Side-chain swaps in a minibinder against Plectus sambesii SUMO

The target is the small ubiquitin-related modifier (SUMO) of Plectus sambesii: MSQSSEEVDKKPLKAINTDGPPSESKEDKSLTLKVKDQNGVELTFRYKKTATLHKLFDYYCEQMNFSAALVRFIYDGVHILAKQTPEELNLKDGDVIEVFARQDGGGRHYY

The starting design is a 64-residue minibinder: SPPYYRVIKNNTLVVVRRDTLELIDRGETVMTVEAKNMGIKPGESAKDIAKRFARKFGYTFIEN

In silico complex, binder last:
């Protein structure tokens, strides 16, 4: 890990020290999302803005031992789907997605 | 640096450390989960976490 190769990294940098490193990791492409269930349990994730929510919902349901067929994910009062992305939904950093139990465990498969 | 372990399924790679889990799909990070959100059990190592994740989500654990 020798960093002496470029005192002013790949050039873009005009070399500001402590507060100017170009290590903007994934925060420019990601946002913080919070997922909160009916019991007040809140989990926090860093998530890519252009990725579908599929991975988030899958992970959350497995981590909380929920069946995806028995819950709904709600943002700002609106039912959101795994195929949507944070960008499409205009989610902002720190936004909260709420999780609610479905009232009819089989209603979806009738439609 | 702290040890890490990898689990893989199709085009998804998950890098598991004791304090974070990073899910990478097709070479791009999609999700990062901090330790407090991972349900860590007392005494679990990064290897234990990775094996539990692999079993739970159907991933393949990669020996280092």

The site is a groove between a target strand, Glu42 to Lys48, and the helix bearing Lys55, Tyr59 and Glu62. The binder's fourth strand pairs with the target strand, while its helix meets the target helix. Structures here are modeled, and every verdict on binding is a prediction drawn from those models rather than a measurement. Each mutant carries swaps in the template, the best binder so far.

1. Threonine 32 goes to glutamate in the fourth strand, and asparagine 37 to aspartate in the following loop. Thr32 pairs backbones with target Arg46; Asn37 touches target Leu43 and hydrogen-bonds to the Thr44 backbone. Predicted affinity increases sharply, and this mutant becomes the template. Both bonds survive, Glu32 adds a salt bridge to target Lys26, and the Asp37 backbone bonds to target Tyr59. Either swap could supply the gain.

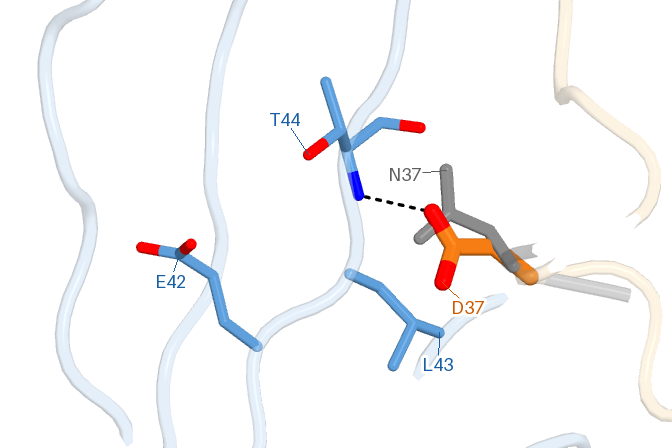
Asparagine 37 to aspartate, with the old side chain gray, the new one orange, and target Glu42, Leu43 and Thr44 blue. Here and below, any dashes link polar atoms that lie close in one sampled model; only those that persist from model to model count as bonds in the text.

2. Glutamate 28 to leucine and glutamate 32 to tyrosine replace fourth-strand acids that pair with target Lys48 and Lys26, respectively. The combination is predicted to be very damaging. Leu28 finds no lasting partner, and Tyr32 lies against target Arg46. Losing both salt bridges is the likely cost.

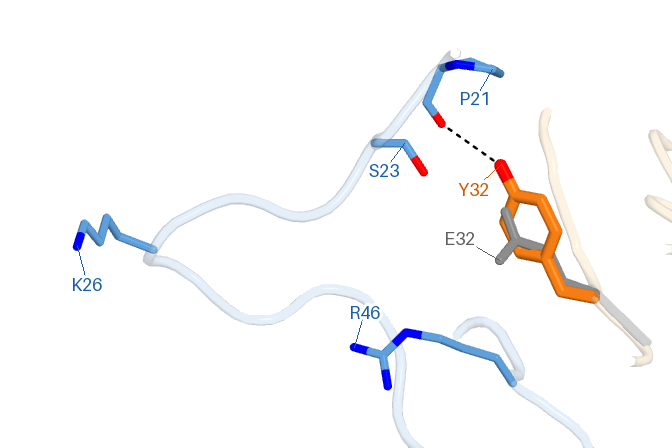
Glutamate 32 to tyrosine, near target Lys26 and Arg46.

3. Glutamate 22 goes to proline in the third strand, and glycine 39 to serine in the loop. Glu22 forms a salt bridge with target Lys26; Gly39 only grazes target Gln63. Predicted affinity decreases steeply, and the binder cannot be placed reliably. Proline may disrupt the strand as well as removing a charge.

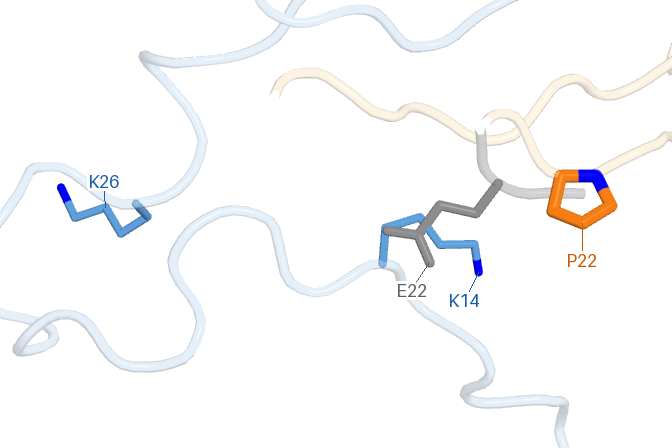
Glutamate 22 to proline, with target Lys14 and Lys26.

4. Glutamate 22 to leucine comes with aspartate 37 to proline. Glu22 pairs with target Lys26, while Asp37 bonds to target Thr44 and Tyr59. The swaps are predicted to be severely damaging. Leu22 makes no stable contact, and Pro37 only rests on target Leu43. The missing polar links probably account for the loss.

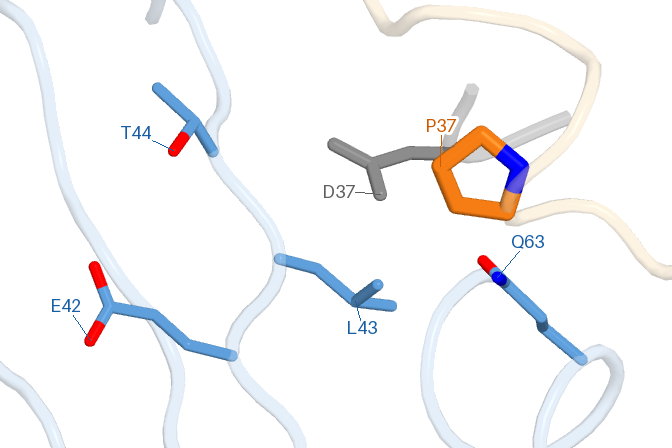
Aspartate 37 to proline, beside target Leu43, Thr44 and Gln63.

5. Valine 30 goes to glutamine and lysine 36 to asparagine. Val30, on the fourth strand, nestles among target Tyr47, Ala51 and Lys55; the loop's Lys36 brushes target Thr44. There is a large decrease in predicted affinity. Gln30 keeps the backbone pairing but leaves Tyr47 and Ala51, and Asn36 has no regular partner. This niche seems to prefer a compact nonpolar residue.

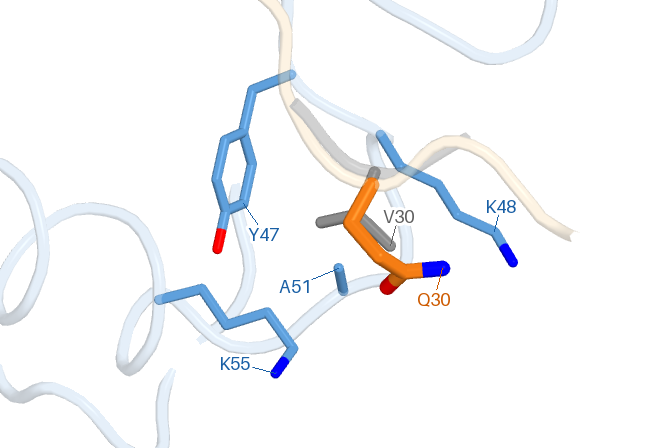
Valine 30 to glutamine, among target Tyr47, Lys48, Ala51 and Lys55.

6. Methionine 31 to asparagine joins phenylalanine 57 to aspartate. Met31 sits among target Phe45, Tyr47, Leu56 and Tyr59; Phe57, on the binder helix, covers target Asp58, Tyr59 and Glu62. Predicted affinity decreases greatly, and no trustworthy complex emerges. An amide in a greasy pocket and an acid facing acids are both plausible causes.

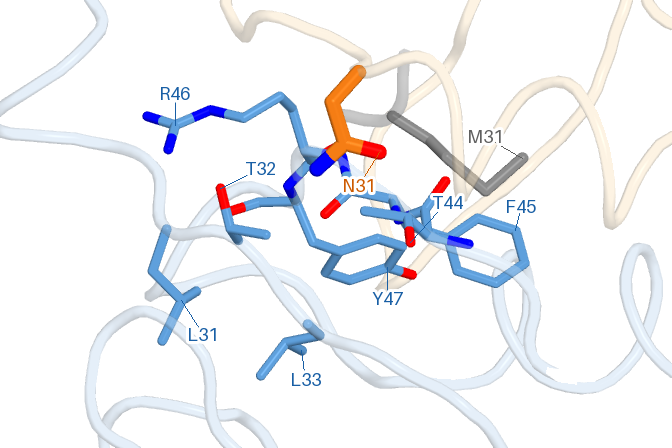
Methionine 31 to asparagine, overlaid on the template's pose near target Phe45 and Tyr47.

7. Aspartate 37 returns to asparagine, and phenylalanine 53 goes to leucine in the helix. Asp37 bonds to target Thr44 and Tyr59, and Phe53 leans on that same tyrosine. This mutant is predicted to be highly damaging. Asn37 retains only its contact with target Leu43, and Leu53 just reaches target Gln63. Leaving Tyr59 less well held may explain the result.

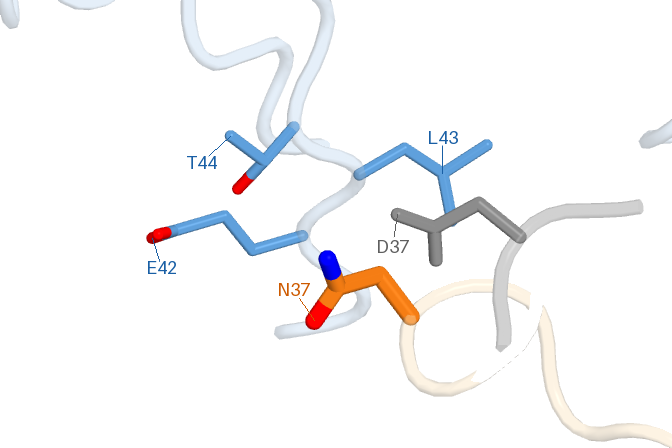
Aspartate 37 to asparagine, beside target Glu42, Leu43 and Thr44.

8. Threonine 29 goes to valine, as does phenylalanine 57. Thr29 skims target Lys48 from the fourth strand, whereas Phe57 lies across target Asp58, Tyr59 and Glu62. Predicted affinity decreases sharply. Val29 stays at the margin, but Val57 loses touch with the target, suggesting that it is too short to span the helices.

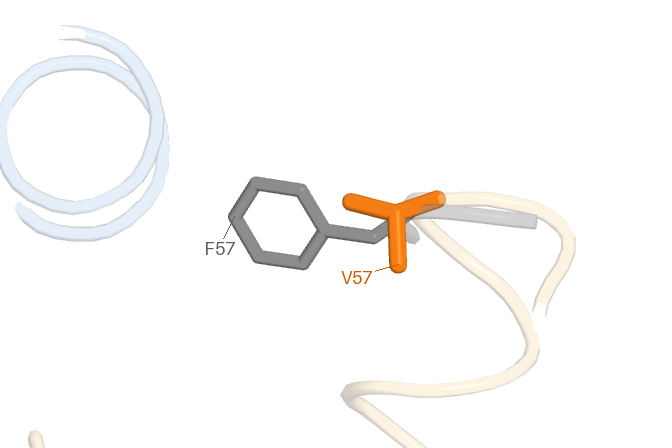
Phenylalanine 57 to valine, with the template overlaid on the mutant's pose.

9. Lysine 56 to histidine and phenylalanine 57 to methionine alter neighbors in the binder helix. Lys56 forms a salt bridge with target Glu62, which Phe57 also touches along with Asp58 and Tyr59. The pair is predicted to be advantageous and enters the template. His56 hydrogen-bonds to target Glu62, Met57 lies against target Asp58 and Glu62, and binder Thr12 bonds to target Lys55. Flexible methionine may fit this surface well, though neither swap is tested alone.

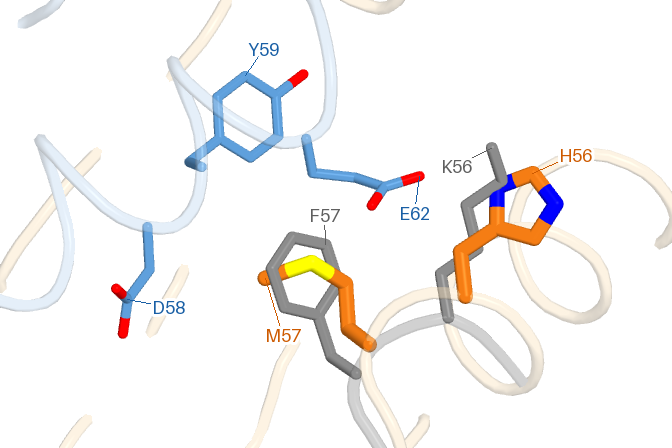
Lysine 56 to histidine and phenylalanine 57 to methionine, facing target Asp58, Tyr59 and Glu62.

10. Aspartate 37 goes to glutamate and methionine 57 to glycine. Asp37 contacts target Leu43, Thr44 and Tyr59; Met57 meets target Asp58 and Glu62. Predicted affinity decreases substantially. Glu37 holds only Thr44, while Gly57 and its neighbor His56 both let go of the target. Glycine offers no side chain for packing and may also loosen the helix.

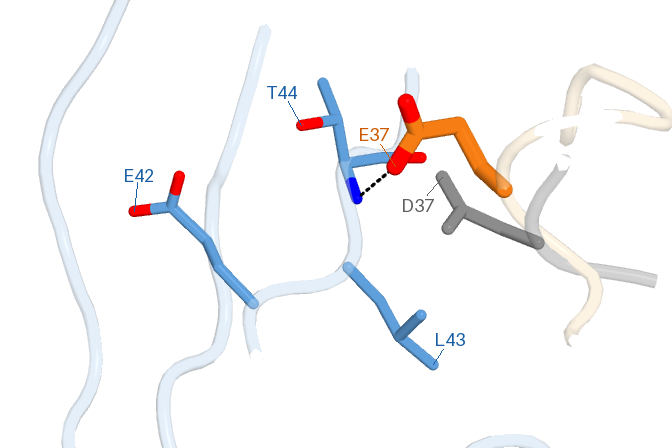
Aspartate 37 to glutamate, near target Glu42, Leu43 and Thr44.

11. Leucine 23 to alanine accompanies valine 33 to alanine. Leu23 rests on target Lys55 from the third strand, and Val33 on target Phe45 and Tyr59 from the fourth. Together they are predicted to be very damaging. The binder's placement becomes uncertain, perhaps because the alanines bury too little nonpolar surface.

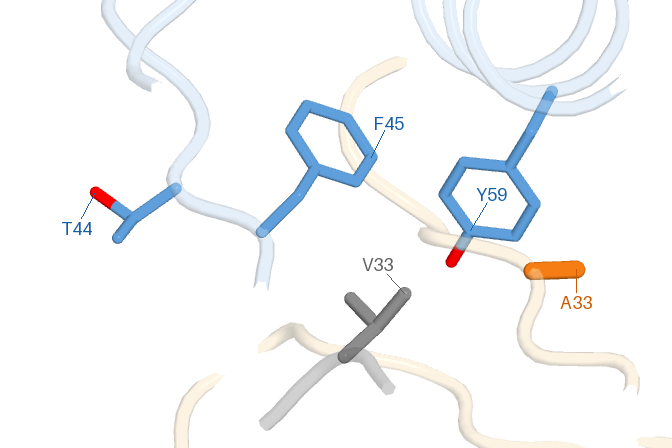
Valine 33 to alanine, overlaid on the template's pose with target Thr44, Phe45 and Tyr59.

12. Leucine 21 goes to arginine and glutamate 28 to leucine. The third strand's Leu21 touches target Tyr59, and Glu28 pairs with target Lys48. Predicted affinity decreases steeply, with no dependable model of the complex. Putting a charge beside the nonpolar groove could hurt, as could removing the salt bridge.

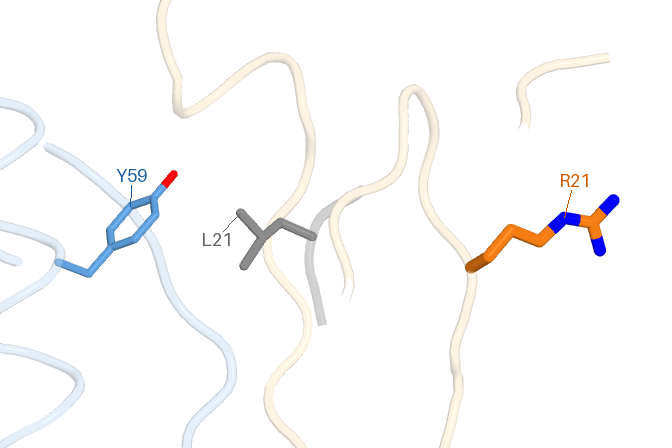
Leucine 21 to arginine, overlaid on the template's pose beside target Tyr59.

13. Glutamate 32 to arginine comes with valine 33 to histidine. Glu32 pairs with target Lys26, and Val33 sits against target Phe45 and Tyr59. The mutant is predicted to be strongly damaging. His33 keeps both aromatic partners and bonds to Tyr59, but the binder shifts, and Arg32 lies close to target Arg46. Charge repulsion and extra bulk in the groove may both contribute.

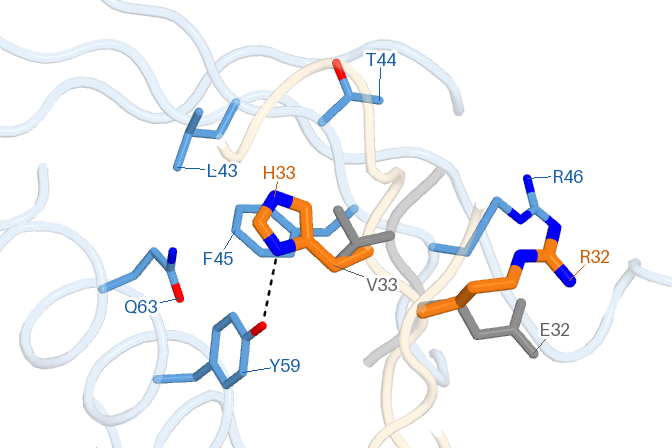
Glutamate 32 to arginine and valine 33 to histidine near target Phe45, Arg46 and Tyr59, with the template overlaid on the mutant's pose.

14. Methionine 31 goes to leucine and glutamate 32 to aspartate. Met31 fills the pocket around target Phe45 and Leu56, while Glu32 reaches target Lys26. A large decrease in predicted affinity follows. Leu31 touches the same residues as methionine, but Asp32 makes no salt bridge, and binder Asp37 loses its bond to target Tyr59. The shorter acid probably falls short of the lysine, though leucine may also fit less snugly.

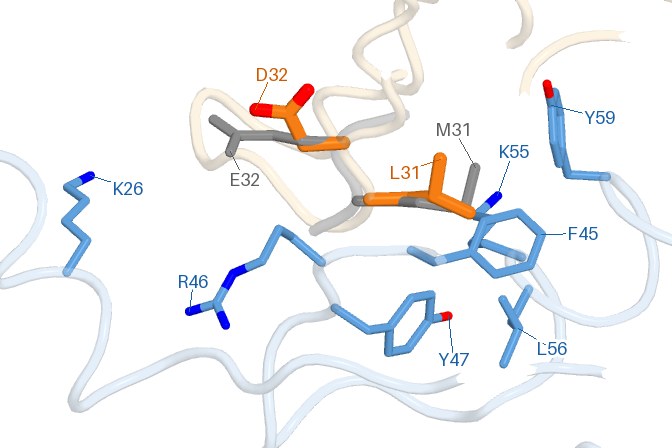
Methionine 31 to leucine and glutamate 32 to aspartate, with target Lys26, Phe45, Arg46, Leu56 and Tyr59.

15. Valine 33 to alanine joins methionine 38 to leucine. Val33 contacts target Phe45 and Tyr59; the loop's Met38 lightly brushes target Tyr59 and Gln63. Predicted affinity decreases greatly. Leu38 engages both its neighbors more closely, but Ala33 hardly reaches the target, and binder Asp37 rearranges its contacts. The new loop contacts apparently cannot offset an underfilled groove.

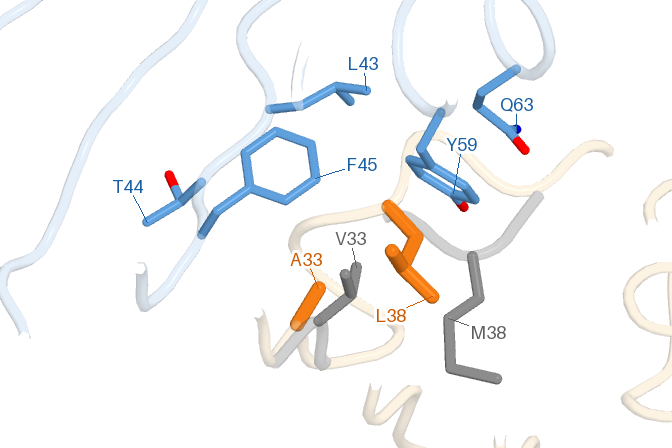
Valine 33 to alanine and methionine 38 to leucine, near target Phe45, Tyr59 and Gln63.

16. Glutamate 32 to threonine and aspartate 37 to asparagine restore the starting residues. Glu32 pairs with target Lys26, and the Asp37 backbone bonds to target Tyr59. The reversal is predicted to be damaging. Both links disappear, although the bonds to the target backbone at Arg46 and Thr44 remain. This supports the reading of mutant 1, still without separating the swaps.

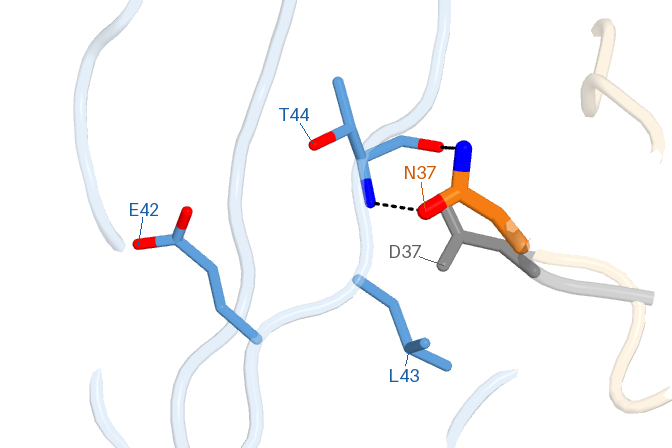
Aspartate 37 to asparagine, alongside target Glu42, Leu43 and Thr44.

17. Methionine 31 goes to arginine and methionine 38 to isoleucine. Met31 occupies the target's aromatic-lined pocket, whereas Met38 only skirts target Tyr59 and Gln63. Predicted affinity decreases sharply, and the binder finds no convincing position. Burying a charge at position 31 is the likelier culprit.

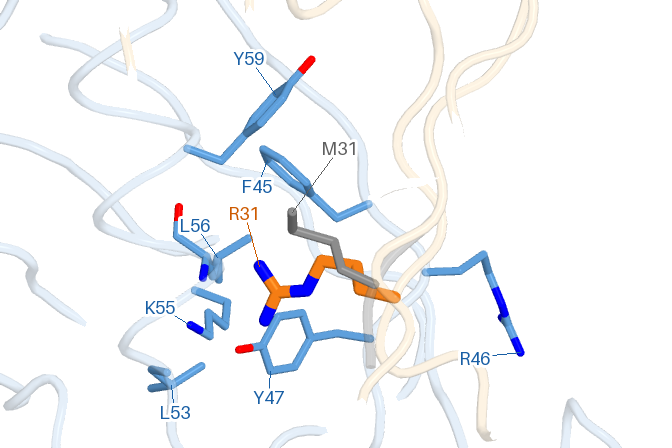
Methionine 31 to arginine, overlaid on the template's pose among target Phe45, Tyr47, Leu56 and Tyr59.

18. Leucine 21 to glycine accompanies glutamate 32 to aspartate. Leu21 leans on target Tyr59, and Glu32 pairs with target Lys26. These swaps are predicted to be severely damaging. With no reliable complex, contacts cannot explain why, but glycine may weaken the strand and its packing, and aspartate already misses Lys26 in mutant 14.

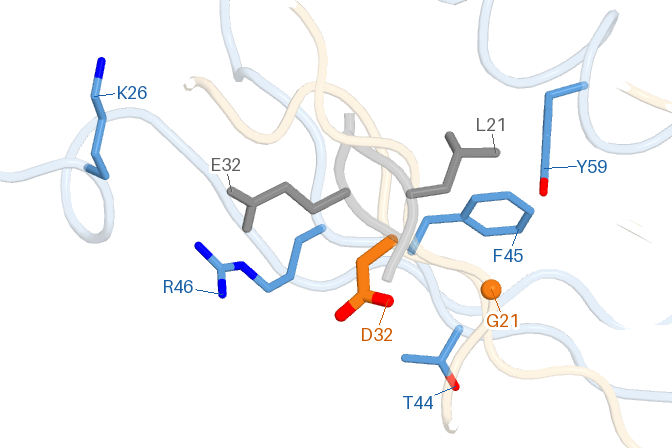
Leucine 21 to glycine and glutamate 32 to aspartate, with target Lys26, Arg46 and Tyr59.

19. Valine 30 goes to glutamine and methionine 38 to tryptophan. Val30 fits against target Tyr47, Ala51 and Lys55; Met38 grazes target Tyr59 and Gln63. Predicted affinity decreases by a wide margin. The binder shifts and Trp38 hydrogen-bonds to target Tyr59, while Gln30 again loses Tyr47 and Ala51. The echo of mutant 5 points toward glutamine, although tryptophan's bulk may share the blame.

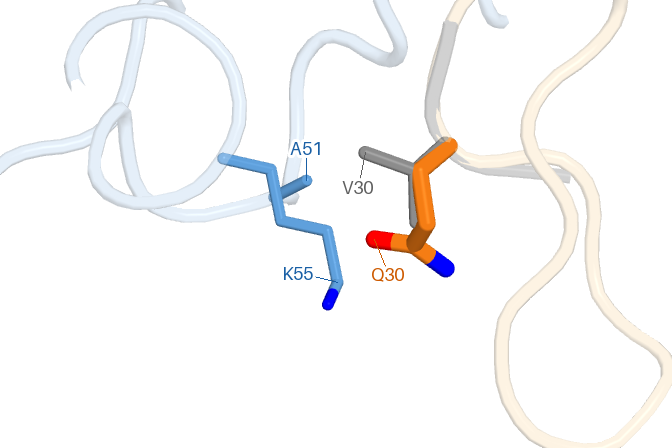
Valine 30 to glutamine near target Ala51 and Lys55, with the template overlaid on the mutant's pose.

The best design overall is mutant 9, which carries Glu32, Asp37, His56 and Met57. Its interface is modeled with confidence, and its predicted affinity is far above that of the starting design.

Its sequence is: SPPYYRVIKNNTLVVVRRDTLELIDRGETVMEVEAKDMGIKPGESAKDIAKRFARHMGYTFIEN

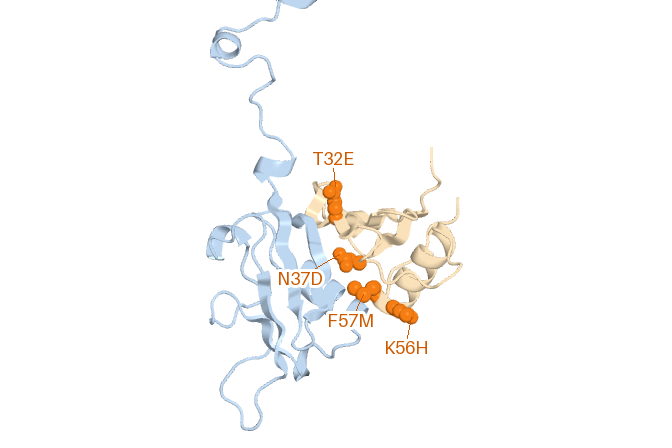
The final complex, with the target pale blue, the binder pale orange, and side chains that differ from the start as orange spheres.

Because the swaps come in pairs, preferences at single positions are inferences. The predictions favor a binder strand that pairs with the backbone of target Arg46 and Lys48 and fills the groove with nonpolar side chains: compact valines at 30 and 33, and methionine at 31. Binder Leu21 and Phe53 add cover over target Tyr59, and binder Leu23 over target Lys55.

Around this core, the models favor glutamates at binder positions 22 and 32 for target Lys26, and at 28 for target Lys48. Aspartate suits position 37, tying the loop to target Thr44 and Tyr59, while histidine 56 with methionine 57 suits the target helix near Asp58 and Glu62. The predictions argue against polar or charged residues in the groove, trimming packing residues to alanine or glycine, proline at 22 or 37, a short side chain at 57, and shortening or reversing the charge of the acid at 32.